The starting design was a nanobody of 112 residues set against CutA1, a bacterial divalent ion tolerance protein, and it met the target with one framework face and all three CDR loops. The structures described here are models, and every verdict on binding comes from computation, not experiment.

Target sequence: MTDLDPIFVNIPVPTREEGKQLCHQLLEKDLCGTAKLHDNVHLMWKEENKVQGDDINLMTLKTTRGKLANIHEFILKNHSWGTPCIEVVPILADLC

Starting nanobody: EVQLVESGGGLVQAGGSLRLSCVASGITLGNGMNAWYRQPPGNERDWVATIRGGSTNYADSVKGRFTVSRDNAKNTLYLQMNSLEPEDTATYYCWDHKNKIWGQGTLVTVSS

A model of the two together, with the target as the first chain:
Amino acid sequence: MTDLDPIFVNIPVPTREEGKQLCHQLLEKDLCGTAKLHDNVHLMWKEENKVQGDDINLMTLKTTRGKLANIHEFILKNHSWGTPCIEVVPILADLC
Amino acid sequence: EVQLVESGGGLVQAGGSLRLSCVASGITLGNGMNAWYRQPPGNERDWVATIRGGSTNYADSVKGRFTVSRDNAKNTLYLQMNSLEPEDTATYYCWDHKNKIWGQGTLVTVSS
């Protein structure tokens, strides 16, 4: 995987407002080419043998592998949760 | 009825201090996730500070100047704002994540 390889970076946020703020800042810093904010995401998980749920928002950044470390550092400093789950998905082909 | 009511806003000179309060009714804040956001005039609502359990997090622009806290006996969230700057001028909103509700806001104006 090279520094120019395209990736998606998925980052949950507690509110639409925070999501818009973070996406705006990441674009201003040239840390992604585009950012999508998915509203009304119902997150579900199992904890202590019980299904839990929370309504959140999800950021999806389209960026390159070489920017990932700087994105991670930015999120650790600016995300209200401190250390959210960050998921990286390789893009097979970016035909934009 | 479930609601959050902010108070403590007003006019203050740069370098001054204010303490904002957010009183919850119909719900218990407890050790949940509560936050302060602010909306500068003509701008979007921005995250300021969050408390969750015993942990706090702050936006870079307010670190070292603002302190979020919660008093469970009074079911109240606080924002202590020190060393205020004109850029802190905004309507400040309280957020409760569990119930997904906002307060109505309290206006803070910082004059130079």

Residues are numbered sequentially along each chain, not by an antibody scheme. In the binder's framework, Tyr37 hydrogen-bonded to target Thr15, Glu44 formed a salt bridge with target Lys20, and Arg45, Asp46 and Trp102 lay against the helix bearing Glu17 and Gln21. Binder Trp47 spanned from that helix to the target loop at His79 and Ser80, which CDR1 and CDR2 also approached. CDR3 reached target Pro14, Thr15, Asp54 and Asp55. Each candidate was compared with the parent, the best design up to that point.

The first candidate, T50S+N57D, altered two CDR2 residues. Thr50 had only grazed target Ser80, while Asn57 had rested on it and hydrogen-bonded to its backbone. The pair was predicted to weaken binding, and the model could not place the binder reliably. Aspartate cannot donate a hydrogen bond as an amide can, which may have mattered, but the two substitutions were not separated.

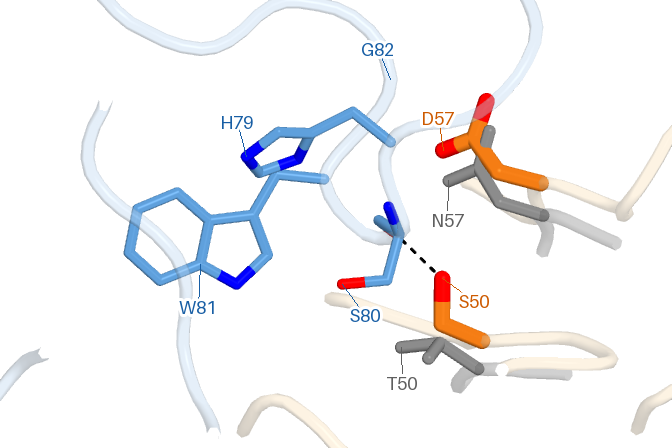
T50S+N57D beside target His79 to Gly82, with old side chains in gray, new ones in orange and target residues in blue. Each close-up shows one of several predicted models, with close polar atoms joined by dashes; the text goes by what most predictions agree on, which may be fewer bonds.

In Y58I+H97F, the CDR2 tyrosine had brushed target Lys77, and the CDR3 histidine had packed against Pro14 and Asp54, hydrogen-bonding to the latter. Predicted binding weakened sharply, with no dependable pose. Phenylalanine keeps a ring but offers a carboxylate no polar partner, a plausible cost whose share is unknown.

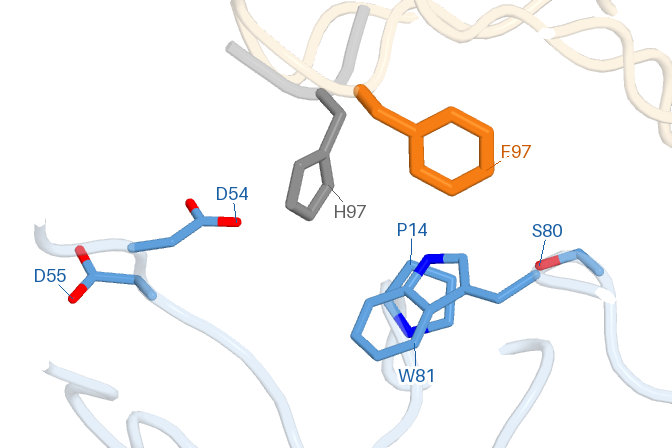
H97F with target Pro14, Asp54, Asp55, Ser80 and Trp81.

R52W+N57L put hydrophobic side chains in place of CDR2 Arg52, which had lain against target Trp81, and Asn57, the partner of Ser80. It was predicted to weaken binding greatly. The binder's position became uncertain, so there was no evidence that the added nonpolar surface found anything to cover.

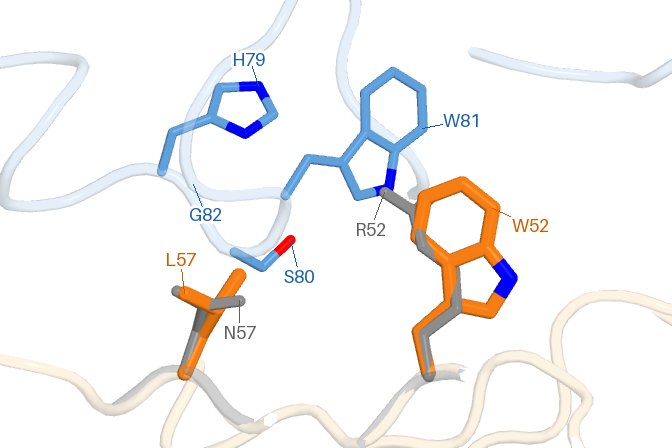
R52W+N57L, laid onto the parent's pose, near target His79 to Gly82.

N57Q+K100Y lengthened the amide facing target Ser80 and replaced CDR3 Lys100, which had formed a salt bridge with target Asp54 and touched Asp55. A large loss of binding was predicted, and no trustworthy complex emerged. Removing a positive charge beside two aspartates was one likely liability, and the longer amide may have been another.

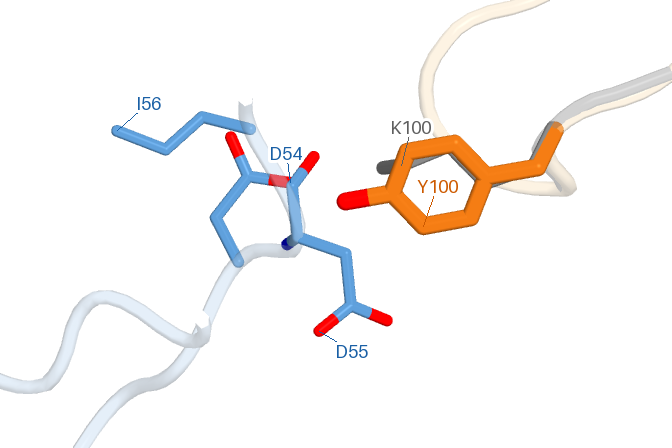
K100Y, laid onto the parent's pose, with target Asp54, Asp55 and Ile56.

R52H, on its own, exchanged the arginine lying on target Trp81 for a compact ring. Predicted binding was essentially unchanged, and the parent was kept. His52 made no persistent contact with the target, which suggested that the arginine's packing had contributed little.

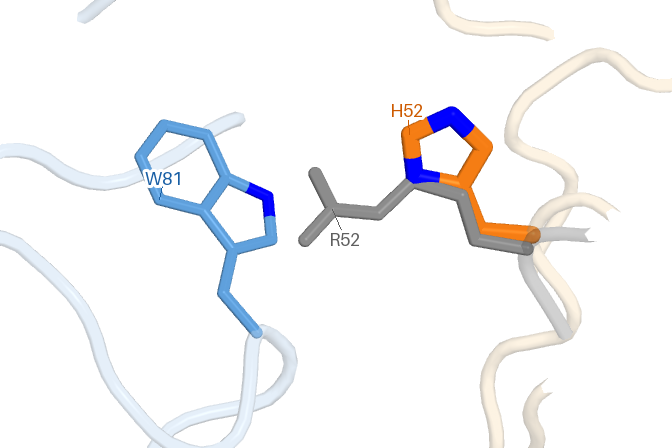
R52H next to target Trp81.

R52I+N57D again changed the binder residues facing target Trp81 and Ser80. This combination was predicted to weaken binding severely and left the docking unresolved. Since the arginine had proved dispensable, suspicion fell on the aspartate or on the branched isoleucine, without deciding between them.

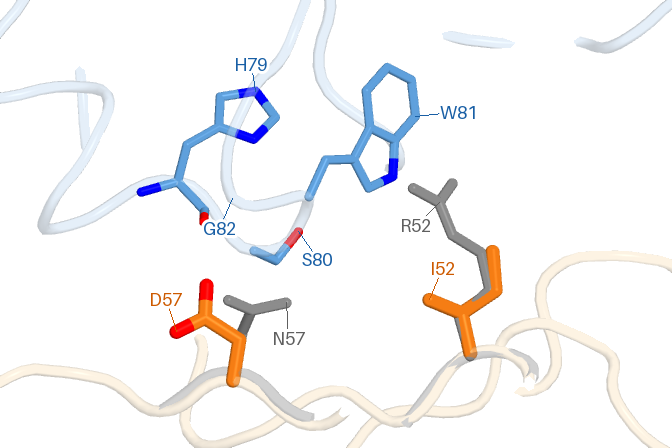
R52I+N57D, laid onto the parent's pose, beside target His79 to Gly82.

N57Y changed only the asparagine that bonded to the backbone of target Ser80. The prediction was for weaker binding, without a reliable pose. Here the cost belonged to position 57 alone, and a long phenolic side chain may have been hard to accommodate so close to the target loop.

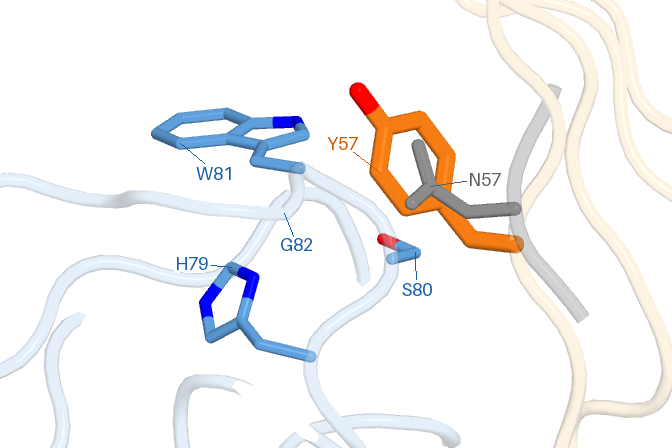
N57Y against target His79, Ser80, Trp81 and Gly82.

Y58F+K100R made two conservative changes, to the tyrosine skimming target Lys77 and the lysine paired with Asp54. Binding was predicted to weaken markedly, and the model settled on no convincing arrangement. The ring and the positive charge were both retained, so the parent's contacts offered no ready explanation.

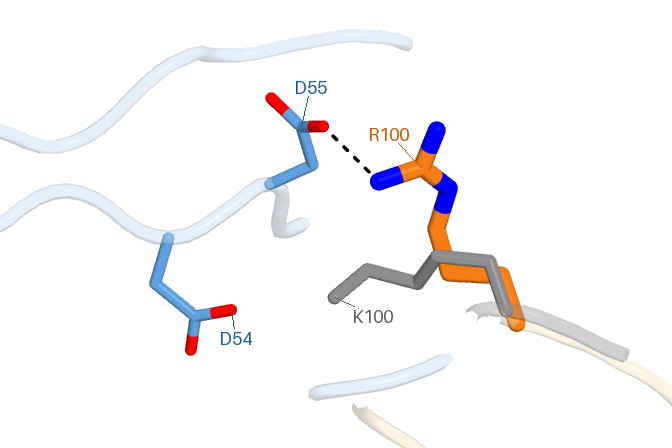
K100R with target Asp54 and Asp55.

With R52L+K100M, uncharged side chains replaced the arginine on target Trp81 and the lysine on Asp54 and Asp55. The candidate was predicted to bind far more weakly and could not be positioned with confidence. Methionine has roughly the reach of lysine but cannot form its salt bridge, though the leucine may also have contributed.

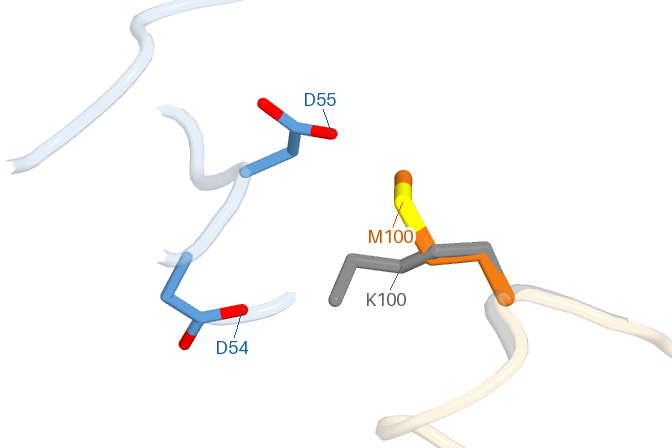
K100M, laid onto the parent's pose, near target Asp54 and Asp55.

A59F enlarged a CDR2 alanine that had made no lasting contact with the target. It was predicted to strengthen binding greatly, and the candidate became the parent. Phe59 packed against target Gln21, Gln25 and Asn78, and neighbouring binder Asp60 gained a hydrogen bond from its backbone to Asn78. The ring probably bridged a space that alanine could not reach across. Although these target residues are polar, their methylene groups and flat amides can provide a good seat for an aromatic ring.

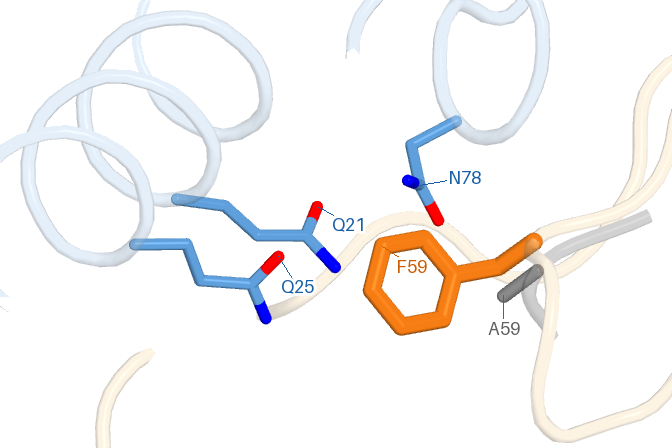
A59F among target Gln21, Gln25 and Asn78.

T50A+R52H shortened both the threonine at the edge of target Ser80 and the arginine on Trp81. Stronger binding was predicted, and both substitutions were carried forward. Ala50 now packed on Ser80, while His52 had no regular partner. Binder Trp47 gained packing against target Gln21 and a hydrogen bond to the backbone of Asn78. Smaller side chains may have let this face settle closer. R52H had been neutral alone, which hinted at a role for the alanine, but that was in a different parent.

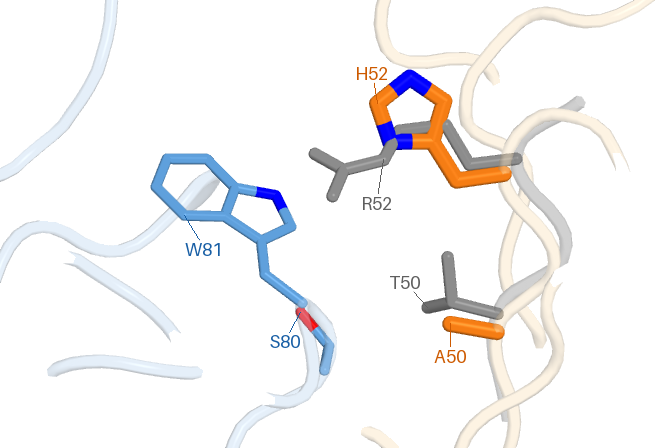
T50A+R52H with target Ser80 and Trp81.

M33L replaced the CDR1 methionine, which in this parent rested on target Pro14. It was predicted to leave binding about the same and was not adopted. Leu33 made only glancing contact with Pro14 and Trp81, so the methionine's particular fit seemed to count for little.

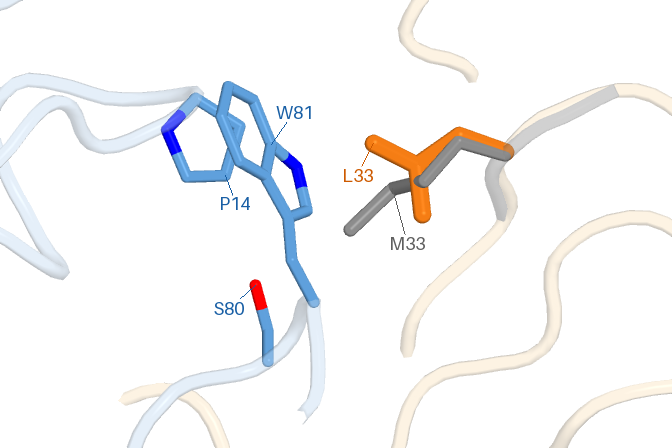
M33L near target Pro14, Ser80 and Trp81.

M33Y+F59A put a ring in place of the methionine on target Pro14 and removed the ring lying on Gln21, Gln25 and Asn78. Together they were predicted to weaken binding substantially. Tyr33 packed against Pro14, Ser80 and Trp81 and hydrogen-bonded to Ser80, but Ala59 lost hold of the target. The recently gained contacts of binder Trp47 and Ala50 also disappeared. Given the earlier effect of A59F, its reversal was the likelier cause, and the tyrosine's own value remained unknown.

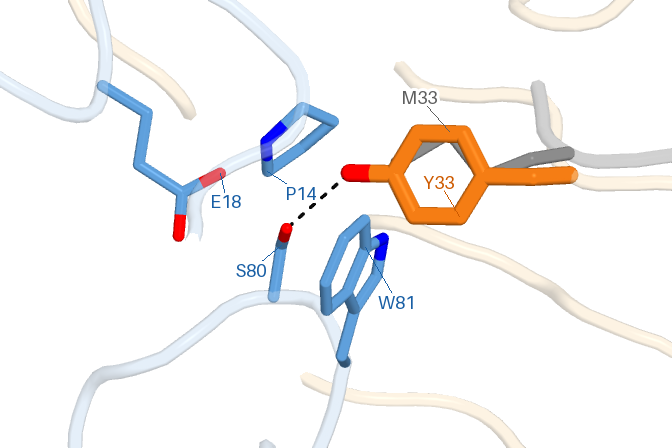
M33Y with target Pro14, Glu18, Ser80 and Trp81.

A50S+F59I added a hydroxyl to the alanine on target Ser80 and swapped the phenylalanine on Gln21, Gln25 and Asn78 for a branched aliphatic residue. Predicted binding fell steeply. Ser50 hydrogen-bonded to the Ser80 backbone and binder Trp102 picked up target Thr15, but Ile59 hardly reached Gln21. Binder Trp47 lost its packing on Gln21, and both it and Asp60 lost their hydrogen bonds to Asn78. Hydrophobicity alone apparently could not stand in for the ring's shape, although the serine's effect was not isolated.

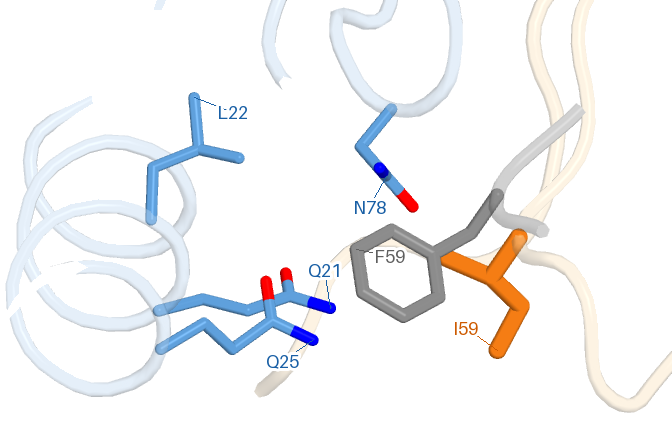
F59I facing target Gln21, Leu22, Gln25 and Asn78.

N57L+Y58W changed adjacent CDR2 residues, the asparagine bonded to target Ser80 and the tyrosine just touching Lys77. It was predicted to weaken binding heavily, and no credible pose remained, even with Phe59 present. Leucine at 57 had now appeared in two unfavorable pairs, though never alone.

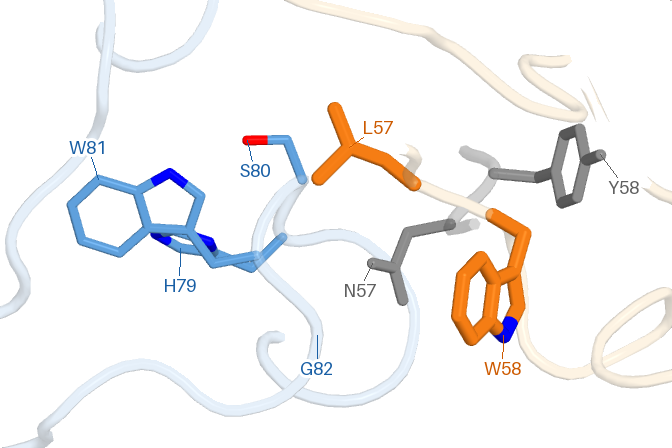
N57L+Y58W beside target His79 to Gly82.

F59P replaced only the ring that covered target Gln21, Gln25 and Asn78. The model predicted much weaker binding. Pro59 merely skimmed Gln21 and Asn78 and no longer reached Gln25. This supported the importance of the phenylalanine's reach, although proline may also have strained the backbone.

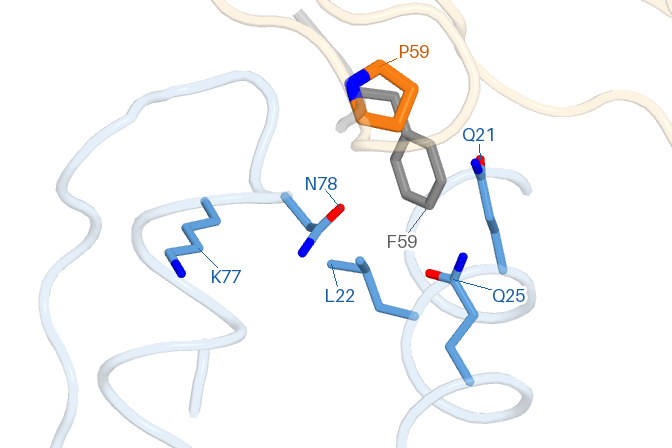
F59P with target Gln21, Leu22, Gln25, Lys77 and Asn78.

F59G+H97E removed that same ring and put an acid in place of the histidine that touched target Pro14 and bonded to Asp54. It was predicted to weaken binding drastically. The binder adopted a different pose, with Glu97 against target Trp81 and Gly59 making no sustained contact. Loss of the ring and repulsion from Asp54 could each have encouraged the shift.

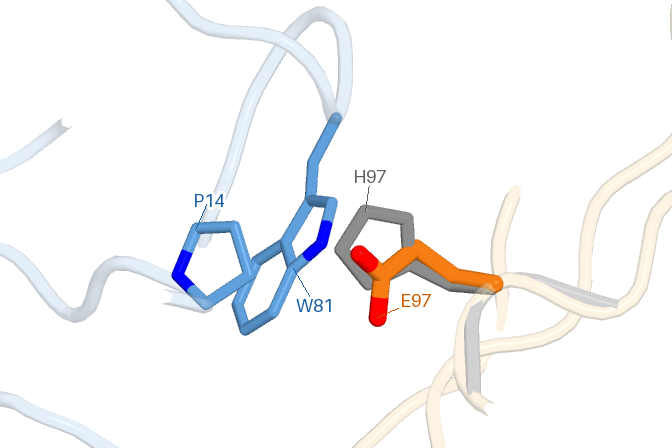
H97E with target Pro14 and Trp81, the parent laid onto the new pose.

F59H+K100Y set a smaller, polar ring at the site on target Gln21, Gln25 and Asn78 and replaced the lysine paired with Asp54. A major weakening of binding was predicted, with the binder's placement left in doubt. Because the salt-bridging lysine was removed too, this did not show whether histidine alone could serve at 59.

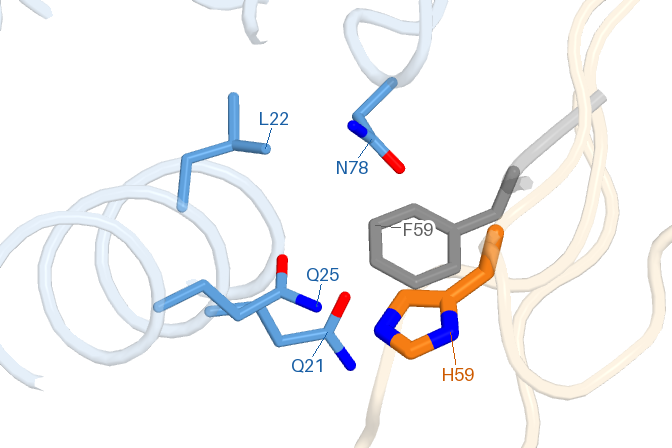
F59H near target Gln21, Leu22, Gln25 and Asn78.

M33H+N57H introduced histidines for the methionine on target Pro14 and the asparagine bonded to Ser80. The pair was predicted to strengthen binding and was kept. His33 packed against Pro14, Ser80 and Trp81, and His57 against Ser80, Trp81 and Gly82, while binder His52 came into contact with Trp81. The hydrogen bond from position 57 was gone, so it was not indispensable. Compact, polar rings may have suited a loop that offers both an indole and exposed backbone, but neither substitution could be credited separately.

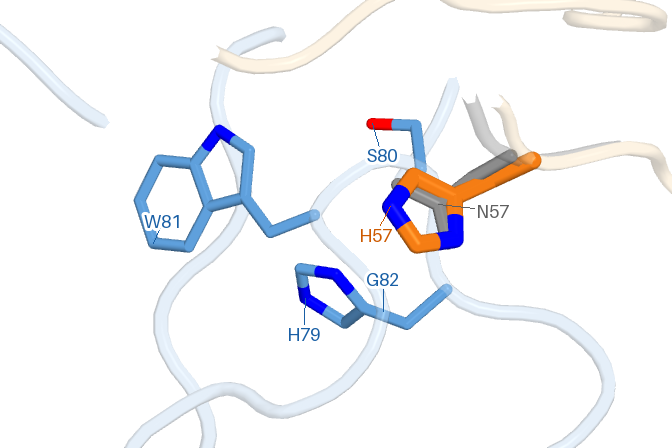
N57H against target His79, Ser80, Trp81 and Gly82.

That candidate was the best overall. It carried M33H+T50A+R52H+N57H+A59F, had a confidently modelled interface, and was predicted to bind far more strongly than the starting design.

Final nanobody: EVQLVESGGGLVQAGGSLRLSCVASGITLGNGHNAWYRQPPGNERDWVAAIHGGSTHYFDSVKGRFTVSRDNAKNTLYLQMNSLEPEDTATYYCWDHKNKIWGQGTLVTVSS

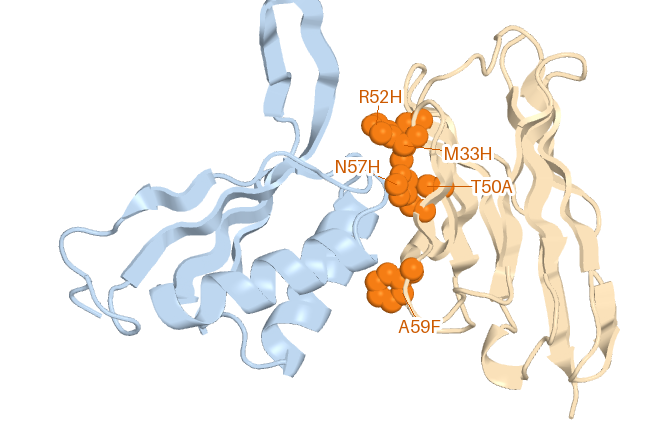
The whole final complex, with the target in pale blue, the binder in pale orange and side chains that differ from the start as orange spheres.

For this target, the predictions favored above all a phenylalanine at binder position 59, lying across target Gln21, Gln25 and Asn78, with binder Trp47 and Asp60 hydrogen-bonding to Asn78 nearby. Every candidate that gave up this ring was predicted to bind much more weakly. Around target Ser80 and Trp81, they favored a small alanine at 50 and histidines at 33, 52 and 57, although these gains came in pairs. Tyrosine at 57 was disfavored on its own, and aspartate, leucine and glutamine there appeared only in unfavorable combinations.

At target Asp54, the predictions favored keeping binder His97 as a hydrogen-bonding partner and Lys100 as the counter-charge. Replacements of either, like those of Tyr58, always accompanied a predicted loss, but none was tested alone. The framework contacts of Tyr37, Glu44, Arg45, Asp46 and Trp102 with the target's Thr15 to Gln21 stretch persisted in the final model and were never varied. Overall, the models favored filling the space beside Gln25 and Asn78 with an aromatic ring, keeping polar partners at Asp54, and avoiding large or purely hydrophobic replacements at position 57.